Substitutions in an antibody Fv directed at UPF0102 protein H0U67_09535

An arginine on a helix of the target, the bacterial UPF0102 protein H0U67_09535, lies ringed by the heavy-chain loops of the starting antibody. All structures and binding effects here are model predictions, and experiments might show otherwise.

Target: MSGKVLGDRGEEIAARHLEVQGWTILHRNFRVGHREIDLVVRRDEVVAFVEVKTRAGLGYGHPLEAVTRRKRREIQQVASTWLDRHGHPSDLYRFDAIAVLLPAGGPPVVEHVEDAWRVGF

Starting Fv: VH: EVQLVQSGAEVKKPGSSVKVSCKASGGTFSSFSISWVRQAPGQGLEWMGVIDGKYGITNYAQKFQGRVTITADESTSTAYMELSSLRSEDTAVYYCARRNRTQRTNALDYWGQGTLVTVSS VL: NFMLTQPHSVSESPGKTVTISCTRSSGSSGSFTIQWYQQRPGSAPTTVIYENSKRPSGVPDRFSGSIDSSSNSASLTISGLKTEDEADYYCQSFDFKESSWVFGGGTKLTVL

Here is the predicted structure of the unmutated complex.
Amino acid sequence: MSGKVLGDRGEEIAARHLEVQGWTILHRNFRVGHREIDLVVRRDEVVAFVEVKTRAGLGYGHPLEAVTRRKRREIQQVASTWLDRHGHPSDLYRFDAIAVLLPAGGPPVVEHVEDAWRVGF
Amino acid sequence: EVQLVQSGAEVKKPGSSVKVSCKASGGTFSSFSISWVRQAPGQGLEWMGVIDGKYGITNYAQKFQGRVTITADESTSTAYMELSSLRSEDTAVYYCARRNRTQRTNALDYWGQGTLVTVSS
Amino acid sequence: NFMLTQPHSVSESPGKTVTISCTRSSGSSGSFTIQWYQQRPGSAPTTVIYENSKRPSGVPDRFSGSIDSSSNSASLTISGLKTEDEADYYCQSFDFKESSWVFGGGTKLTVL
Repeated sequence: MSGKVLGDRGEEIAARHLEVQGWTILHRNFRVGHREIDLVVRRDEVVAFVEVKTRAGLGYGHPLEAVTRRKRREIQQVASTWLDRHGHPSDLYRFDAIAVLLPAGGPPVVEHVEDAWRVGF
Repeated sequence: EVQLVQSGAEVKKPGSSVKVSCKASGGTFSSFSISWVRQAPGQGLEWMGVIDGKYGITNYAQKFQGRVTITADESTSTAYMELSSLRSEDTAVYYCARRNRTQRTNALDYWGQGTLVTVSS
Repeated sequence: NFMLTQPHSVSESPGKTVTISCTRSSGSSGSFTIQWYQQRPGSAPTTVIYENSKRPSGVPDRFSGSIDSSSNSASLTISGLKTEDEADYYCQSFDFKESSWVFGGGTKLTVL
């Protein structure tokens, strides 16, 4: 399974996790230039910008540890553009991280870190 | 034209388990989630949990956590709900119901016919 | 945890109009989304309203829904009542704190 196929499967699993938790998927792979947000989701007035990391097997790494400071800044820039284009004045927003583990046998394991990092108000 | 067909009525003793099936026809099973909702005699509707049709990602109501197990088999388009440690107050009609992933709501758009489970000594 | 409160029963004559309320408990904020289900005796529920006011295909336009977000309430209105409208009606929303589907207690509509 290629790294692209693994990542695409992980993002689909993250999307379905979010859906069974009541979120609506607004955008997948929202891009500005070379940077993107994996998932943009809504639950009423809350918009979450979600970074997804996928691992095969029993690799180490908390979702926060997989998202560098540089990557967080890139996500924040893309999120700002999304809010300018699609946001509502009353929207609240946050940044989430999801780790998806795909073991060789058995169901996927999803670790969802809500409000994983903060940007100033 | 989506149909959800459930397994037949069951009579159970306290302390035992029951497993109810829900077979979907029409539509693409991997494109929806199956919720389980019960209704005690003369009472209202009570949500028990939901499962994603492709990857088996679940979310359970807190009341049933630890007693309910929901599974799905994409190859047969069938969801299952197993409730353990049955008590007389678990006597109810058990429904499966679909949420289509393409909707932007938490609405349940198709319902199975219901399965009566009677728990008596 | 939030609750959805409905009147226990309502009744009205054929041809008239009835409104069934659904009130979300205090402590909830922001907008919310309500679905309405009809359950005839001995039958599974069916959707009559989703996303506050939308009708599924096949549901007559005499069924309408509205929401008053400022008062945390929703209404199902059935005009031109017919005897086949006699059923239990449930509102439903989603509790994002508990990540749970929540139903109202149900309203028995009698048409007579």

Numbering is sequential along each chain. Target Arg16 forms a salt bridge with heavy-chain Asp52 and lies against heavy-chain Lys54, Tyr55, Ile57 and Arg101. The light chain covers target Gln21, Gly22, Arg43 and Asp44. Each candidate derives from the reference, the best design so far.

In comparison to the starting reference, the candidate carrying heavy-chain D52Y and light-chain S31G and F94W shows a large loss of predicted affinity. It cannot be placed reliably on the target. Removing the charge partner of target Arg16 from CDR-H2 is a plausible cause, although the bulkier tryptophan may also crowd target Gln21 and Gly22.

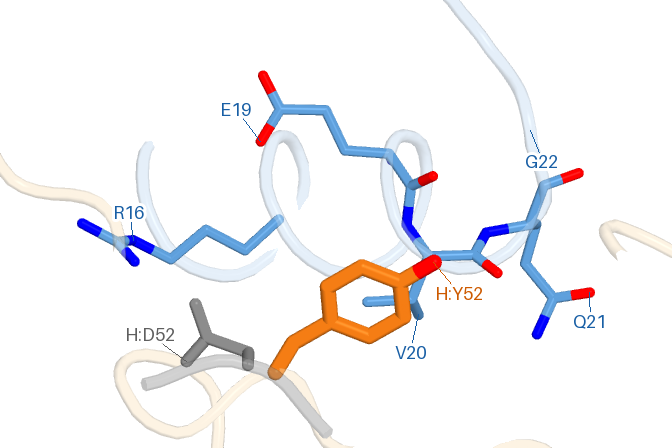
Heavy-chain D52Y overlaid on the earlier pose near target Arg16 and Val20, with the old side chain gray, the new orange and target residues blue. Dashes in these pictures mark polar contacts in a single prediction; the text goes by what most predictions agree on, which may be fewer bonds.

Introduced together, heavy-chain Y55F, R104P and T105S improve predicted affinity and are carried forward. Without its hydroxyl, heavy-chain Phe55 still meets target Arg9, Ile13 and Arg16 and adds Glu12, whose salt bridge passes from heavy-chain Arg101 to Lys54. In CDR-H3, Pro104 only grazes target Thr24, and the serine makes no lasting contact. Better ring packing or a stiffer loop could account for the gain.

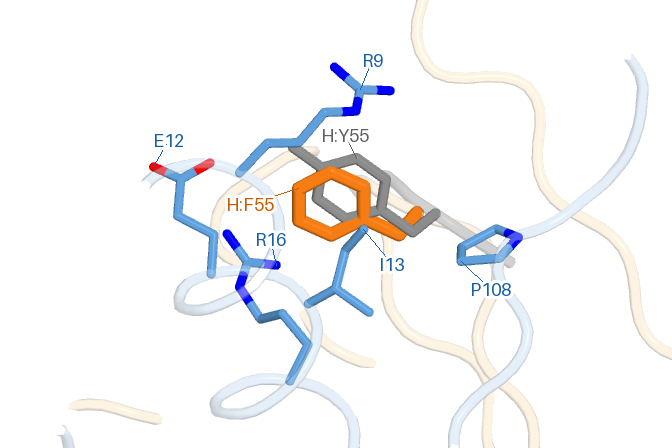
Heavy-chain Y55F with target Arg9, Glu12, Ile13 and Arg16.

Swapped into the reference, heavy-chain R101L and light-chain S99K boost modelled binding, and both are kept. Leucine gives up a salt bridge to target Glu19 but still rests against Glu19 and Arg16, and no longer brings a positive charge beside the latter. The CDR-L3 lysine trades a hydrogen bond to target Gln21 for a salt bridge to Glu114. Either substitution may improve the match of charges.

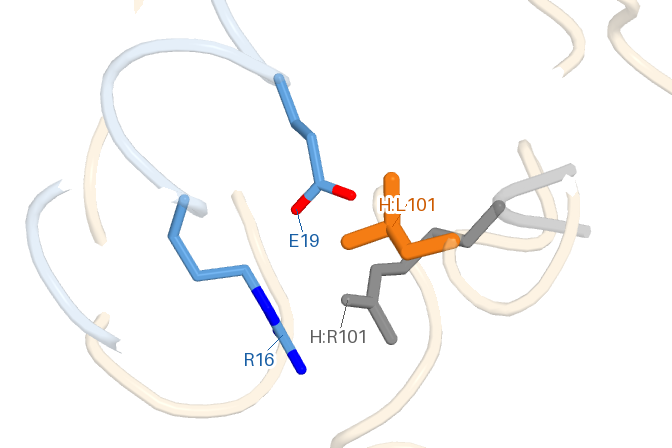
Heavy-chain R101L beside target Arg16 and Glu19.

Swapping in heavy-chain A107E and light-chain F96S and W101F is predicted to leave a stronger binder, which becomes the reference. The smaller CDR-L3 residues only brush target Arg43 and Gly22, and the glutamate finds no steady partner. Heavy-chain Arg99 gains packing against target Glu19, but the contacts mostly thin out and do not readily explain the improvement.

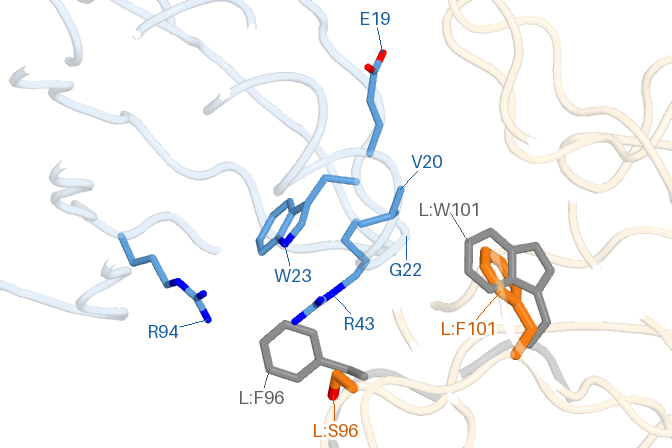
Light-chain F96S and W101F near target Val20, Gly22 and Arg43.

With heavy-chain L101Y and light-chain T33N included, the candidate is expected to underperform the reference. Tyrosine meets target Arg16 and Glu19 as leucine does, and the CDR-L1 backbone hydrogen bond to target Asp44 survives. The contacts offer no clear cause.

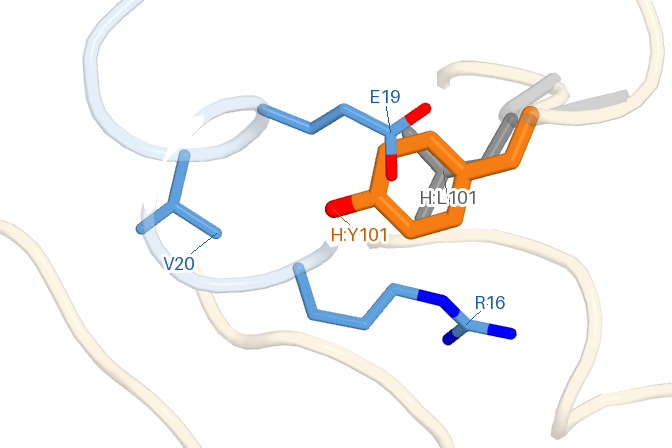
Heavy-chain L101Y with target Arg16, Glu19 and Val20.

Heavy-chain S30M, T58V and P104G appear highly detrimental to computed binding. Methionine preserves the backbone hydrogen bond to target Arg16, and valine remains marginal to target Val20. Glycine even adds a backbone hydrogen bond to target Thr24, but heavy-chain Arg99 loses its packing against target Glu19. Replacing proline may make CDR-H3 too flexible.

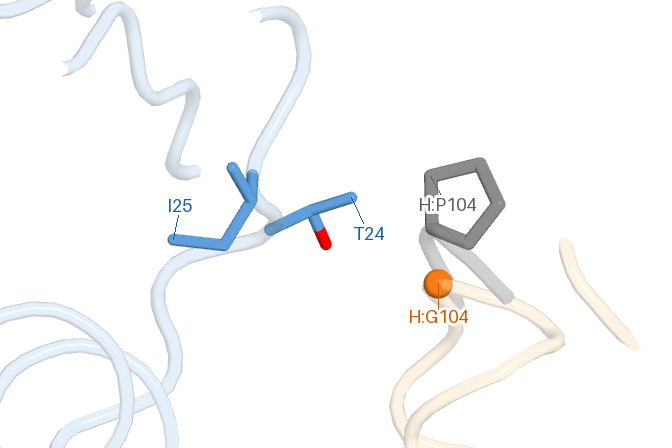
Heavy-chain P104G beside target Thr24 and Ile25.

Compared with the reference, the candidate carrying heavy-chain D52N and T58R and light-chain K99T shows a steep fall in predicted affinity. No dependable binding geometry emerges. Asparagine resembles aspartate in shape but is neutral, as is threonine, so forfeiting the salt bridges to target Arg16 and Glu114 probably contributes.

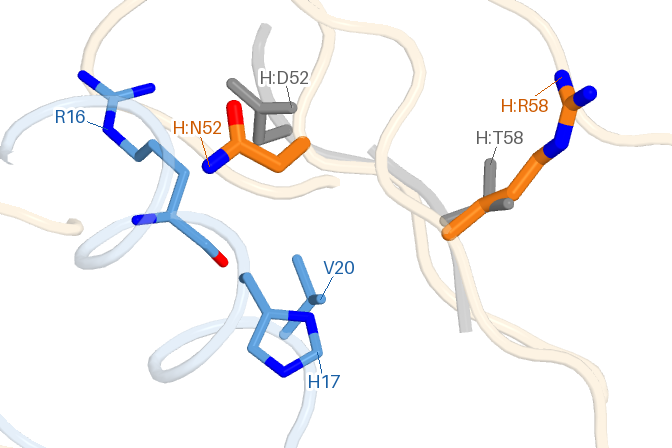
Heavy-chain D52N and T58R overlaid on the earlier pose near target Arg16, His17 and Val20.

Introduced into the binder, heavy-chain I57L and L101D and light-chain F94Y severely compromise modelled affinity. The aspartate puts a negative charge beside target Glu19, while the CDR-H2 leucine shifts contact from target Ile13 to His17. Repulsion and altered packing may outweigh the tyrosine's new hydrogen bond to the backbone of target Gln21.

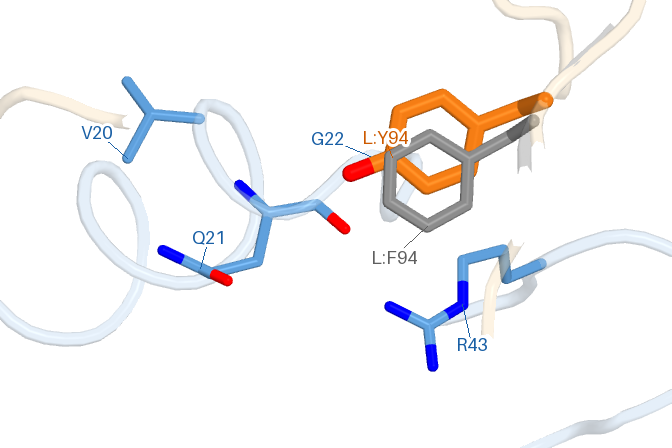
Light-chain F94Y with target Gln21, Gly22 and Arg43.

Placed in the reference, heavy-chain F32A and light-chain S29A and G30I scarcely alter predicted binding and are not retained. Isoleucine settles against target Glu45, while the other two positions make little or no contact before or after. These peripheral sites seem tolerant, unless opposing effects cancel.

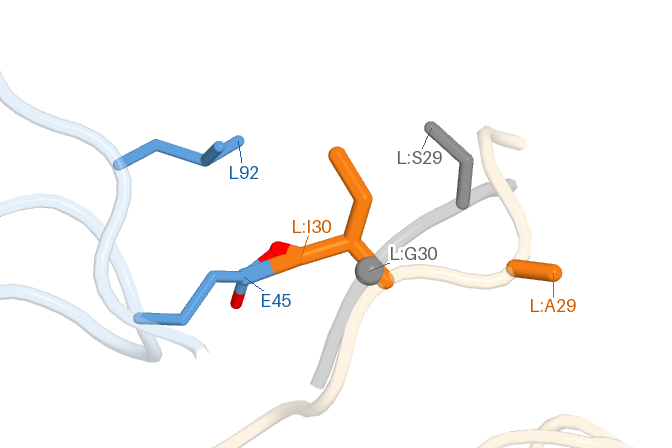
Light-chain G30I and S29A with target Glu45 and Leu92.

Swapping in heavy-chain S31D, N59T and L101M is expected to leave a much weaker binder. Its placement is uncertain, so the new contacts are unknown. In the reference, heavy-chain Asn59 both touches target Val20 and hydrogen-bonds to its backbone, and heavy-chain Leu101 spans target Arg16 and Glu19. Disturbing either could loosen the hold on the helix.

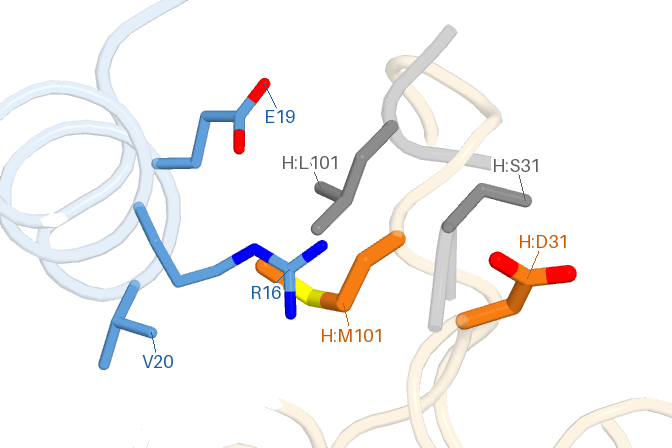
Heavy-chain L101M and S31D near target Arg16, Glu19 and Val20.

As long as it includes heavy-chain L101I and N106S and light-chain S29R, the candidate is predicted to trail the reference. Isoleucine keeps leucine's partners, and the arginine makes no steady contact. The shorter serine loses the hydrogen bond to the backbone of target Gly22, and heavy-chain Arg99 loses its bond to target Trp23, suggesting poorer anchoring of this target loop.

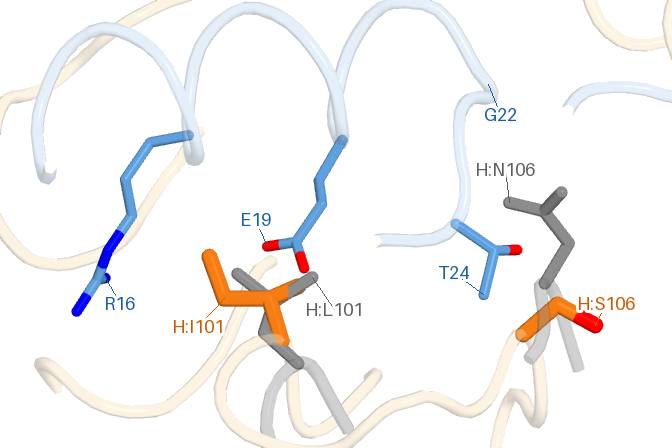
Heavy-chain L101I and N106S with target Arg16, Glu19 and Gly22.

Heavy-chain V50Y and S105N with light-chain S96D appear very harmful to modelled binding. The complex has no reliable arrangement. Heavy-chain Val50 normally sits against target Val20, a small hydrophobic pairing that may lack room for tyrosine. The other two positions make only glancing contacts in the reference.

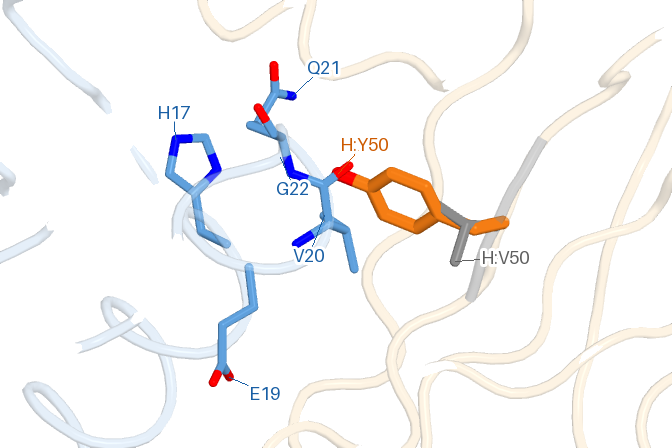
Heavy-chain V50Y overlaid on the earlier pose near target Val20 and Gln21.

Relative to the reference, the candidate carrying heavy-chain F55E and N59T and light-chain T33Y shows a large drop in computed affinity. Glutamate pairs with target Arg9 but gives up the ring's contacts with Glu12 and Arg16, and the salt bridge from heavy-chain Lys54 disappears. Threonine keeps its hydrogen bond to target Val20 without the packing, while tyrosine lies against target Arg42 and Asp44 without the backbone hydrogen bond. One new salt bridge apparently cannot repay these losses.

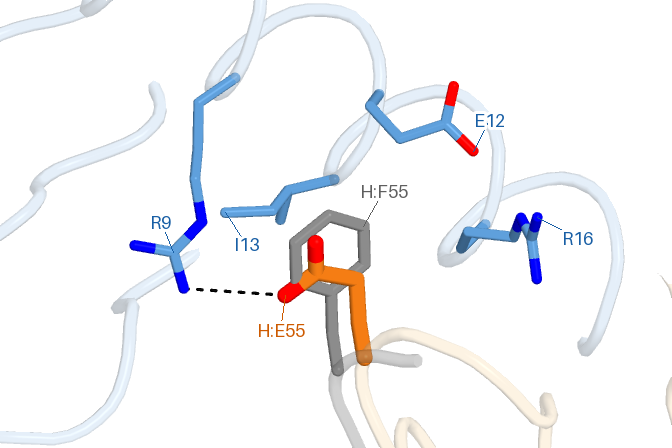
Heavy-chain F55E with target Arg9, Glu12, Ile13 and Arg16.

Introduced together, heavy-chain T28N and L101R and light-chain K99S lower predicted affinity. The asparagine has no steady target contact, and the other two restore starting residues. Arginine regains its salt bridge to target Glu19 but approaches the like charges of Arg16 and Arg28, while serine exchanges the bridge to target Glu114 for a hydrogen bond to Gln21. This supports the charge argument without separating the two positions.

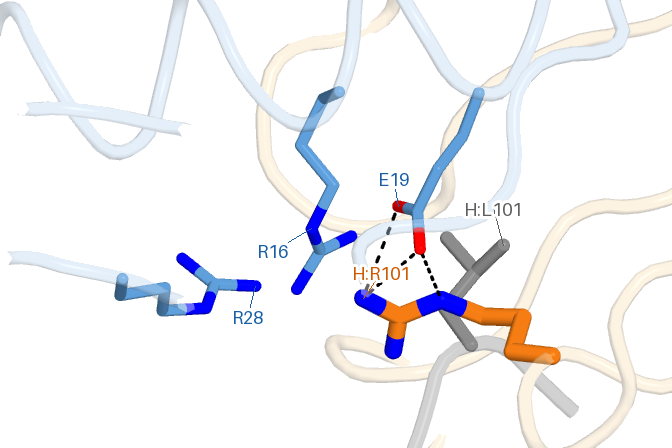
Heavy-chain L101R beside target Arg16, Glu19 and Arg28.

The best design, predicted to bind far better than the start, carries heavy-chain Y55F, R101L, R104P, T105S and A107E and light-chain F96S, S99K and W101F.

Final Fv: VH: EVQLVQSGAEVKKPGSSVKVSCKASGGTFSSFSISWVRQAPGQGLEWMGVIDGKFGITNYAQKFQGRVTITADESTSTAYMELSSLRSEDTAVYYCARRNLTQPSNELDYWGQGTLVTVSS VL: NFMLTQPHSVSESPGKTVTISCTRSSGSSGSFTIQWYQQRPGSAPTTVIYENSKRPSGVPDRFSGSIDSSSNSASLTISGLKTEDEADYYCQSFDSKEKSFVFGGGTKLTVL

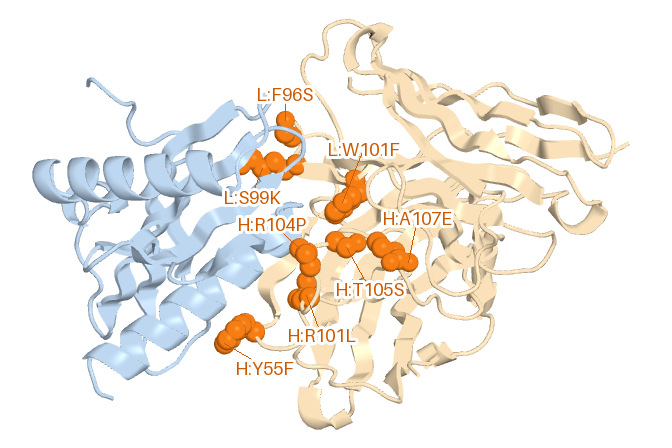
The final complex, with the target pale blue, the binder pale orange and side chains that differ from the start as orange spheres.

The predictions favor surrounding target Arg16 with an acid at heavy-chain position 52 and nonpolar side chains, Phe55, Ile57 and Leu101, on the same chain. They favor compact heavy-chain Val50 against target Val20, aromatic light-chain Phe94 over target Gln21 and Gly22, and hydrogen bonds to the target backbone from heavy-chain Asn59, Arg99 and Asn106. Positive charge is favored at heavy-chain Lys54 and light-chain Lys99, opposite target Glu12 and Glu114. Since substitutions come in groups, individual roles remain inferences. In the heavy chain, the predictions argue against neutralizing position 52, enlarging 50, shortening 59 or 106, placing glycine at 104, or putting an acid at 55 or either charge at 101.